A glutamate beside a short glycine-alanine-proline stretch marked the site on this target, a cupin type-2 domain-containing protein from Actinomycetes. The binder was an antibody Fv, with residues numbered sequentially along each chain.

Target sequence: MSGKDRPEGISPTAVEGAPGLWRVDLQRHDLSIEGREVIQSRVEFTPDSPPFKHFHPGEEIICVLQGSLEYTLEGQSPVVCNVGDALTVPYGVHHQARNVGTGVAVELATYVVEKGKPLLTKVE

Starting design: VH: EVQLVQSGAEVKKPGESLKISCKGSGYTKNSEWIAWVRQMPGKGLEWMGMIWLDGSVTRYSPSFQGQVTISADKSITTAYLQWSSLKASDTAMYYCARLNTWGSQGLDYWGQGTLVTVSS VL: DIVMTQTPLSSPVTLGQPASISCRSSQSLQSFIGENYLSWLQQRPGQPPRLLIYKASNRASGVPDRFSGSGAGTDFTLKISRVEAEDVGVYYCMQYLARPFTFGGGTKVEIK

Computed backbone of the complex, before any changes:
């Protein structure tokens, strides 16, 4: 049927949010802390996905589930995370992720963010 | 407030080229997909393809691959739909729409449409 | 391609009465957490389409609460609890799970 554009290794239900960047929305819940919500996504990176700098209205807690991802947080040297490595992006910190492997890389992203604001804001 | 403003109606003859535009405003700094949707007279909607607004990536419906060109000029936040040689069967209303990738809302804002009439 | 089938093709409705529109997809539109990548669009006469419902059941901003969406997997319904004169138009379902994105054939709602 259709799905010819879906690269090998990308989850069947993932949606391409940006070029080469596919996302499966896993859950969203209000937190007991008023005005905050948790959003959790499985983010899947093709090897050729271009990185882009962005930020969130809260913390992003990352665990790498597959492959290798290079994270660059503003003011810090790039860090390569492998399966099982974890990283927290502080509130509003500009950052990007790049697939440094040859196959699809996957992170579990947990966003602890202000309700009512855009989850992702791209930096030019 | 997001707005998509399309270029005006066109009356063309078969074989002529055409480029129509969709200019966005009110975007946050998020990058967005802009889709093109065809509606032939008295018919339903057909997704033609989409472009990442910085112009770097275009995704076409197989039915429209090679039939049209989708492009963008990010400096003026404008997407384009282009034919090198129009056919009478290209007579239709053409809409642009934003695909909201991070809110997962699908095609959430639509342009007003550009009527293209191709007749001898 | 995912085929979207809408019924009825035409829904003449008495003003103030409910309308119900059905949409069926050839494949499940559901993620493993139960979210469905289906939207409903309204096209009033002479106007562009307008988003009404996304993820099967969420009303878009500014959409009156008389519009509601339900369903999961392959079967979806749009309901208008009390049809008003401004609701005349053609309603489309659209799947945005897999490219090419595809639309139902449309349902014309009209006042009889």
């Amino acid at each position: 049927m259709s799905g010819k554009d879906r690269p090998e290794g990308i989850s069947p239900t993932a949606v391409e949010g940006a070029p080469g960047l596919w996302r499966v929305d896993l859950q969203r819940h209000d937190l007991s802390i008023e005005g905050r919500e948790v959003i959790q996504s499985r983010v899947e990176f093709t090897p050729d996905s271009p990185p882009f700098k962005h930020f969130h209205p809260g913390e992003e807690i990352i665990c790498v589930l597959q492959g290798s991802l290079e994270y660059t947080l503003e003011g810090q040297s790039p860090v390569v995370c492998n399966v099982g490595d974890a990283l927290t992006v502080p509130y509003g910190v500009h950052h990007q992720a790049r697939n440094v492997g040859t196959g699809v890389a996957v992170e579990l992203a947990t966003y602890v963010v202000e309700k009512g604001k855009p989850l992702l804001t791209k930096v030019e | 407030e997001v707005q998509l403003v399309q270029s005006g109606a066109e009356v063309k003859k078969p074989g002529e080229s055409l480029k129509i535009s969709c200019k966005g405003s009110g975007y946050t700094k998020n990058s967005e997909w802009i889709a093109w949707v065809r509606q032939m007279p008295g018919k339903g909607l057909e997704w033609m393809g989409m472009i990442w607004l910085d112009g770097s990536v275009t995704r076409y419906s197989p039915s429209f691959q090679g039939q049209v060109t989708i492009s963008a000029d990010k400096s003026i936040t404008t997407a384009y739909l282009q034919w090198s040689s129009l056919k009478a069967s290209d007579t239709a209303m053409y809409y642009c729409a934003r695909l909201n990738t991070w809110g997962s809302q699908g095609l959430d804002y639509w342009g007003q449409g550009t009527l293209v009439t191709v007749s001898s | 391609d995912i085929v979207m089938t809408q019924t009825p093709l035409s829904s003449p409705v008495t003003l103030g009465q409910p309308a119900s529109i059905s949409c069926r997809s050839s494949q499940s539109l559901q993620s493993f957490i139960g979210e469905n990548y289906l939207s409903w669009l309204q096209q009033r006469p002479g106007q562009p389409p307008r988003l009404l419902i996304y993820k099967a059941s969420n009303r878009a901003s500014g959409v009156p609460d008389r519009f509601s969406g339900s369903g999961a997997g392959t079967d979806f319904t749009l309901k208008i609890s009390r049809v008003e004169a401004e609701d005349v138009g053609v309603y489309y379902c659209m799947q945005y799970l897999a490219r090419p994105f595809t639309f139902g054939g449309g349902t014309k709602v009209e006042i009889k």

That glutamate, target E16, initially formed salt bridges with VH R59 and VL R99, while VH W33 and VH W52 covered target G17, A18 and P19. Further along the target, D25 paired with VL K55 and lay near VL E35. Each variant was built on the best design so far, called the parent. All structures and outcomes were computed rather than measured, with each effect judged by comparing the predicted interfaces of variant and parent.

With VH N30Y/S31I, binding to the target was predicted to be better. VH N30 had grazed target K122, and the tyrosine brushed T121 instead. VH S31 had rested against target K122, whereas the isoleucine found no steady partner in this model. Elsewhere, VH W102 gained a hydrogen bond to the backbone of target G17. The light contacts at the edited positions did not readily explain the gain, and neither edit could be credited alone. Both were carried forward.

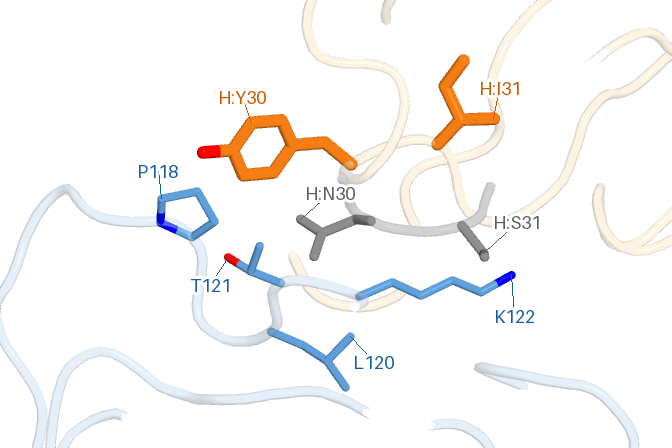
VH N30Y/S31I is shown with old side chains in gray, new ones in orange, and target P118, L120, T121 and K122 in blue. Throughout, dashed lines are the polar contacts of just the one model drawn; the text counts only contacts that most of the models share.

The VH T28V/R59Y variant's predicted engagement with the target faded sharply. VH T28 had made no lasting contact, but VH R59 had paired with target E16, a salt bridge that a neutral tyrosine could not reproduce. Loss of that charge was the likelier cause, although the variant could not be placed reliably on the target. The parent was kept.

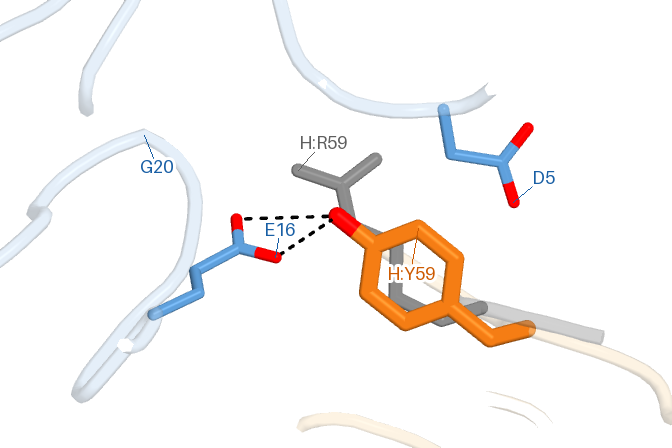
VH R59Y is shown with target D5, E16 and G20.

VH R59N/VL L97F was likely a major setback, and it was not retained. No dependable model of the complex emerged. Asparagine was too short to stand in for the arginine opposite target E16 and lacked its charge, while phenylalanine added bulk where VL L97 had only skimmed target M1 and V15. Both replacements of VH R59 thus pointed to a need for its salt bridge, though neither was tested alone.

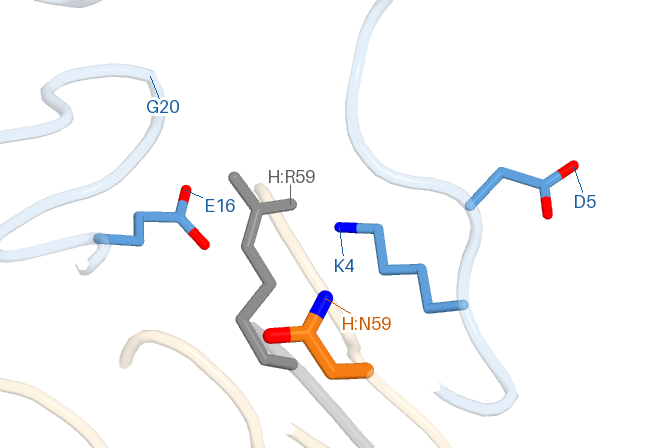
VH R59N is shown with target K4, D5, E16 and G20.

When VH S104E/VL A98Y was introduced, the computed binding improved. VH S104 had no steady contact in the parent, and the longer glutamate reached target R23 to form a salt bridge, despite approaching the like charge of D25. VL Y98 lightly touched target D5, R6, P12 and T13, where alanine had held nothing. The VL R99 backbone gained a hydrogen bond to target D5 as their salt bridge was lost, and VH W102 lost its bond to target G17. Either the new charge pair or the added aromatic surface may have helped, and both edits passed into the parent.

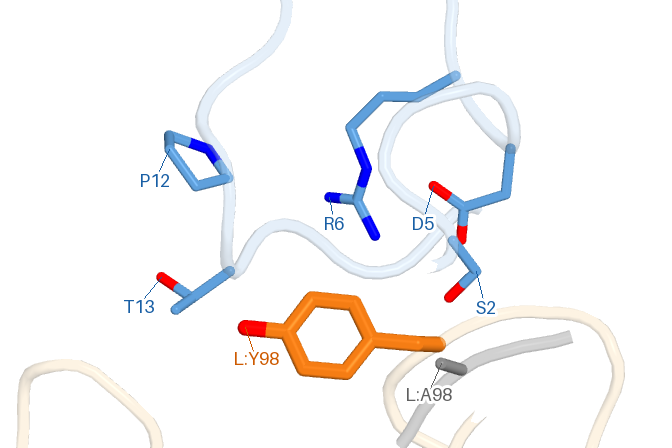
VL A98Y is shown with target D5, R6, P12 and T13.

The VL E35D/P100G variant's modelled engagement fell steeply, and the parent stood. VL E35 had lain between repulsion from target D25 and a salt bridge with target R28. Aspartate kept the charge on a shorter arm, perhaps preserving the repulsion while missing the bridge. VL P100 had no regular contact, but exchanging a rigid proline for glycine could have loosened CDR-L3. With the variant's position uncertain, neither explanation could be confirmed.

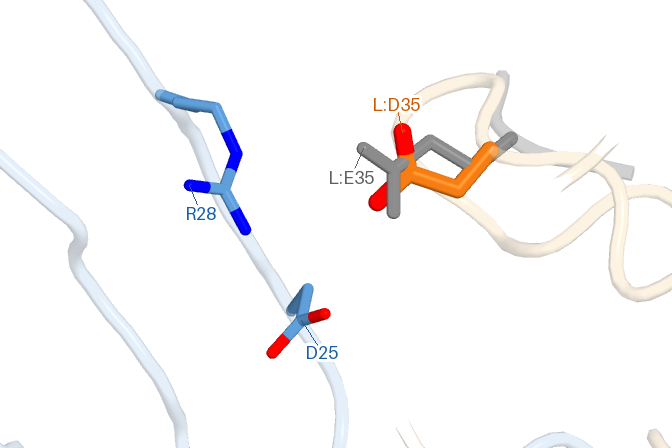
VL E35D is shown with target D25 and R28.

VH W33I/W102N was predicted to be a severe setback and was dropped. VH W33 had hydrogen-bonded to the backbone of target E16 and G17 and lain against E16, A18 and P19. VH W102 had nestled among target G17, L21, R23 and L120. Isoleucine offered no side-chain hydrogen bond, and asparagine little nonpolar surface. No trustworthy arrangement was found, plausibly because the broad indole faces were gone, but their separate contributions remained unknown.

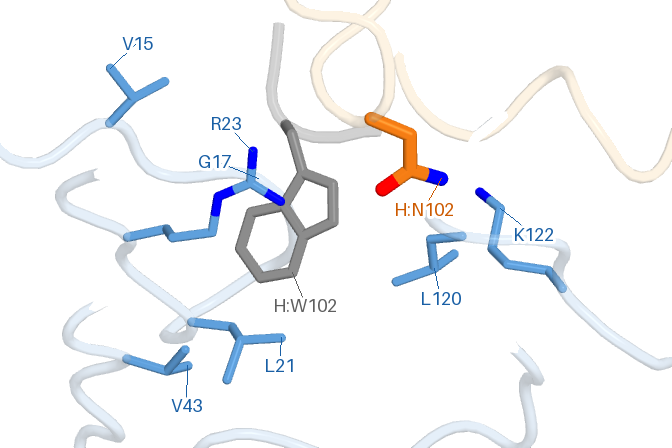
VH W102N, laid onto the parent's pose, is shown with target G17, L21, R23 and L120.

With VL I33L/R99T, binding was expected to be poorer. The leucine preserved the packing of VL I33 against target D25 and L26 and extended it to Q27. The threonine still touched target D5 but gave up the arginine's hydrogen bonds to it and the salt bridge with target E16. VL F32 gained contact with target V24, while VH Y30 and VH I31 lost their hold on target K122. The missing arginine seemed the more probable cause, and neither edit was kept.

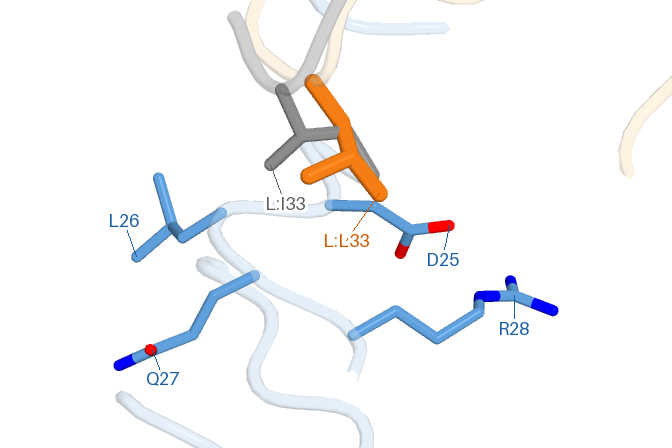
VL I33L is shown with target D25, L26, Q27 and R28.

The VL E35G/R99Y variant's engagement was predicted to weaken greatly, so the parent remained. Glycine removed both the repulsion from target D25 and the bridge to R28, and tyrosine could not supply a positive charge to target E16. The complex was too uncertain to show which change mattered more.

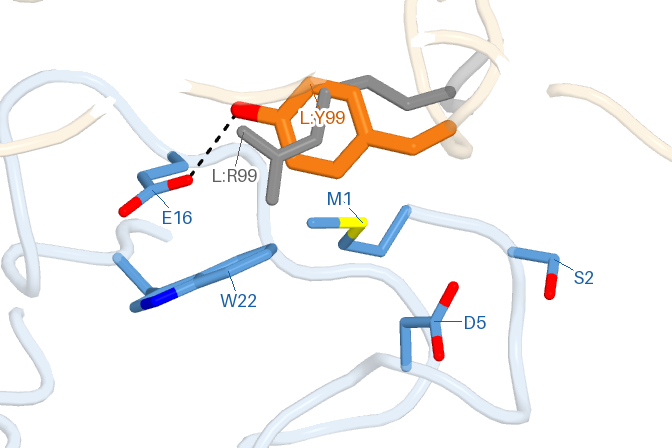
VL R99Y is shown with target D5, E16 and W22.

VL Y98G/R99S was likely a step backward and was set aside. Glycine surrendered the tyrosine's glancing contacts with target D5, R6, P12 and T13. Serine only brushed target D5, without the arginine's hydrogen bonds or its bridge to E16. Shrinking both side chains apparently left CDR-L3 with too little reach.

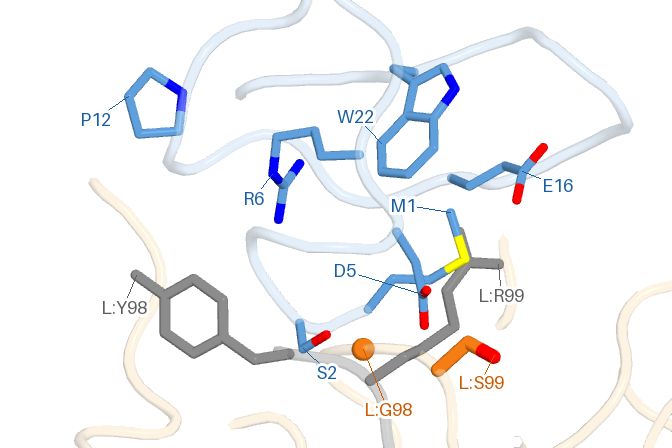
VL Y98G/R99S is shown with target D5, R6, P12 and E16.

When VL E35N was made alone, binding was predicted to be far better. The glutamate had bridged to target R28 at the price of sitting near the carboxylate of D25. The neutral asparagine instead hydrogen-bonded to the backbone of target D25, which suggested that relief of repulsion and a well-placed amide outweighed the lost bridge. Contacts also shifted elsewhere: the VL S31 backbone bonded to target T13, VH K29 met target T121, and VH I31 traded its backbone bond to target K122 for packing. VH Y30 left target K122, and VH E104 lost its bridge to target R23. This variant became the parent.

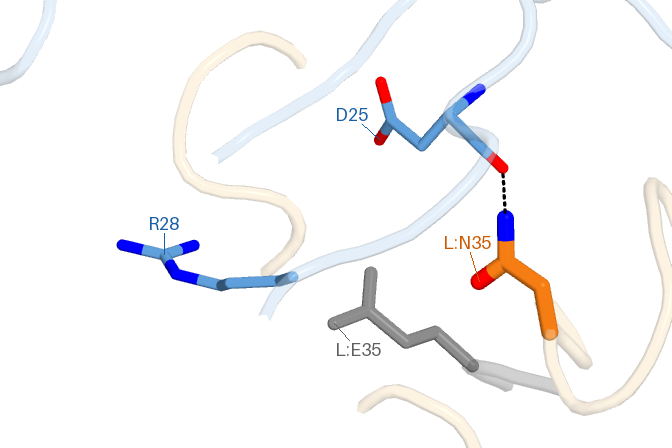
VL E35N is shown with target D25 and R28.

The VL R99M variant's computed engagement dropped sharply. Methionine kept the packing against target D5 and the hydrogen bond made by its own backbone, but lost the side-chain bond to the D5 backbone and the salt bridge with E16. Changes elsewhere were mixed, including a restored bridge from VH E104 to target R23 and a lost bond from VL S31 to target T13. As an isolated edit, it implied that a long side chain was not enough without the charged guanidinium group. The arginine stayed.

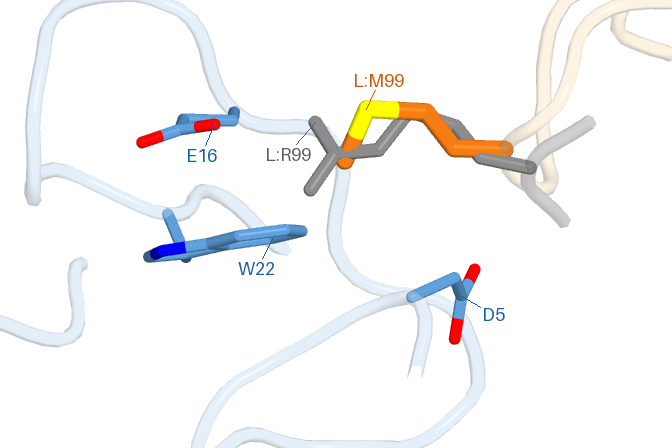
VL R99M is shown with target D5, E16 and W22.

VH W33Y/VL R99F was likely a large setback, and the parent was retained. Tyrosine remained aromatic but may not have matched the indole's fit and backbone bonding along target E16 to P19. Phenylalanine offered no charge to target E16. The variant had no convincing placement, and since losing VL R99 alone had been so costly, the tyrosine's effect could not be judged.

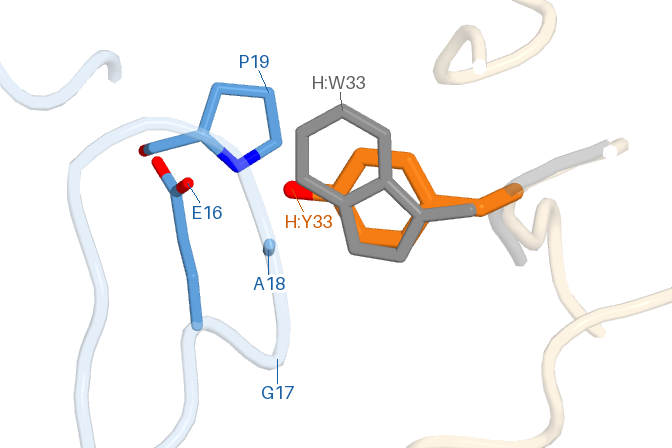
VH W33Y, laid onto the parent's pose, is shown with target E16, G17, A18 and P19.

With VH Y30R/VL Y37W, predicted binding was much poorer. The arginine rested on target P118 just as VH Y30 had. The tryptophan still covered target V15 but lost the hydrogen bond from VL Y37 to target D25. VH K29 also parted from target T121, and VL S31 from target T13. A bulkier ring lacking the hydroxyl may have disturbed CDR-L1, though the VH edit could have contributed. Neither was carried forward.

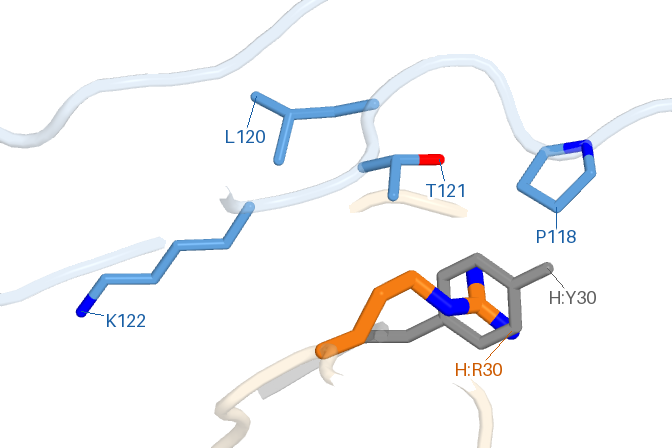
VH Y30R is shown with target P118, L120, T121 and K122.

The VL R99S variant's expected engagement faded severely, leaving the parent in place. No reliable complex was obtained, and serine presumably could not replace the arginine's bonds to target D5 and E16. The same edit had cost less alongside VL Y98G, but that comparison involved a different parent and did not establish that glycine compensated.

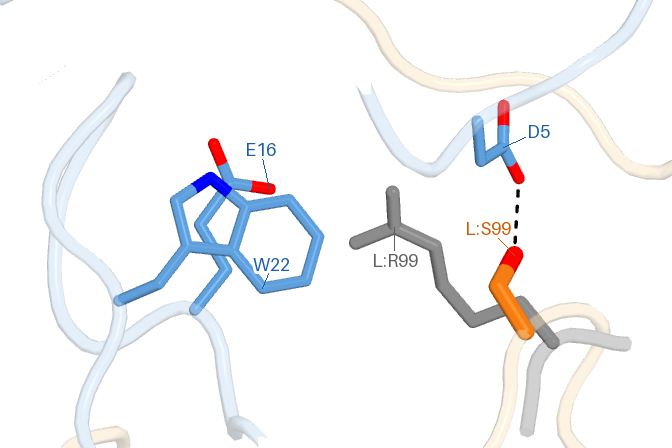
VL R99S is shown with target D5, E16 and W22.

The best design of the series combined VH N30Y/S31I/S104E with VL E35N/A98Y. Its interface was modelled with confidence, and its predicted binding was far better than that of the starting design.

Final design: VH: EVQLVQSGAEVKKPGESLKISCKGSGYTKYIEWIAWVRQMPGKGLEWMGMIWLDGSVTRYSPSFQGQVTISADKSITTAYLQWSSLKASDTAMYYCARLNTWGEQGLDYWGQGTLVTVSS VL: DIVMTQTPLSSPVTLGQPASISCRSSQSLQSFIGNNYLSWLQQRPGQPPRLLIYKASNRASGVPDRFSGSGAGTDFTLKISRVEAEDVGVYYCMQYLYRPFTFGGGTKVEIK

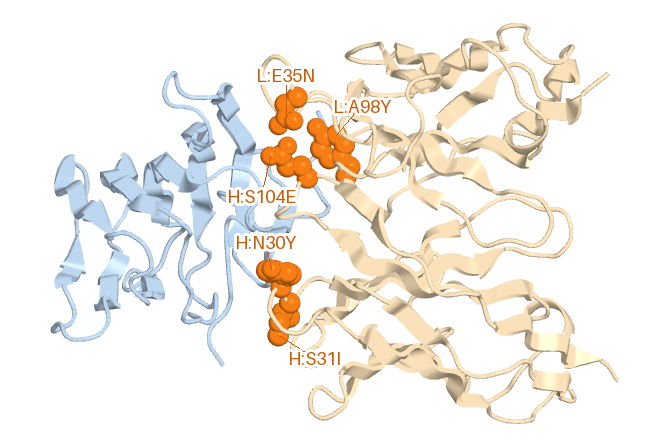
The whole final complex is shown with the target in pale blue, the binder in pale orange, and side chains that differ from the start as orange spheres.

Overall, the predictions favored arginines facing target E16, most clearly at VL 99 and, on the evidence of paired edits, at VH 59. Around target D25 they favored a neutral amide at VL 35, accompanied by the hydroxyl of VL Y37 and the positive charge of VL K55, which was never varied. Tryptophans at VH 33 and VH 102 appeared to carry the packing, the former over target E16 to P19 and the latter against L21, R23 and L120. Larger side chains at VH 30, VH 31 and VL 98, along with glutamate at VH 104, were favored in the pairs tested. The changes to avoid were removing the positive charges opposite target E16, placing an acid at VL 35 and, less certainly, shrinking the tryptophans or enlarging VL Y37.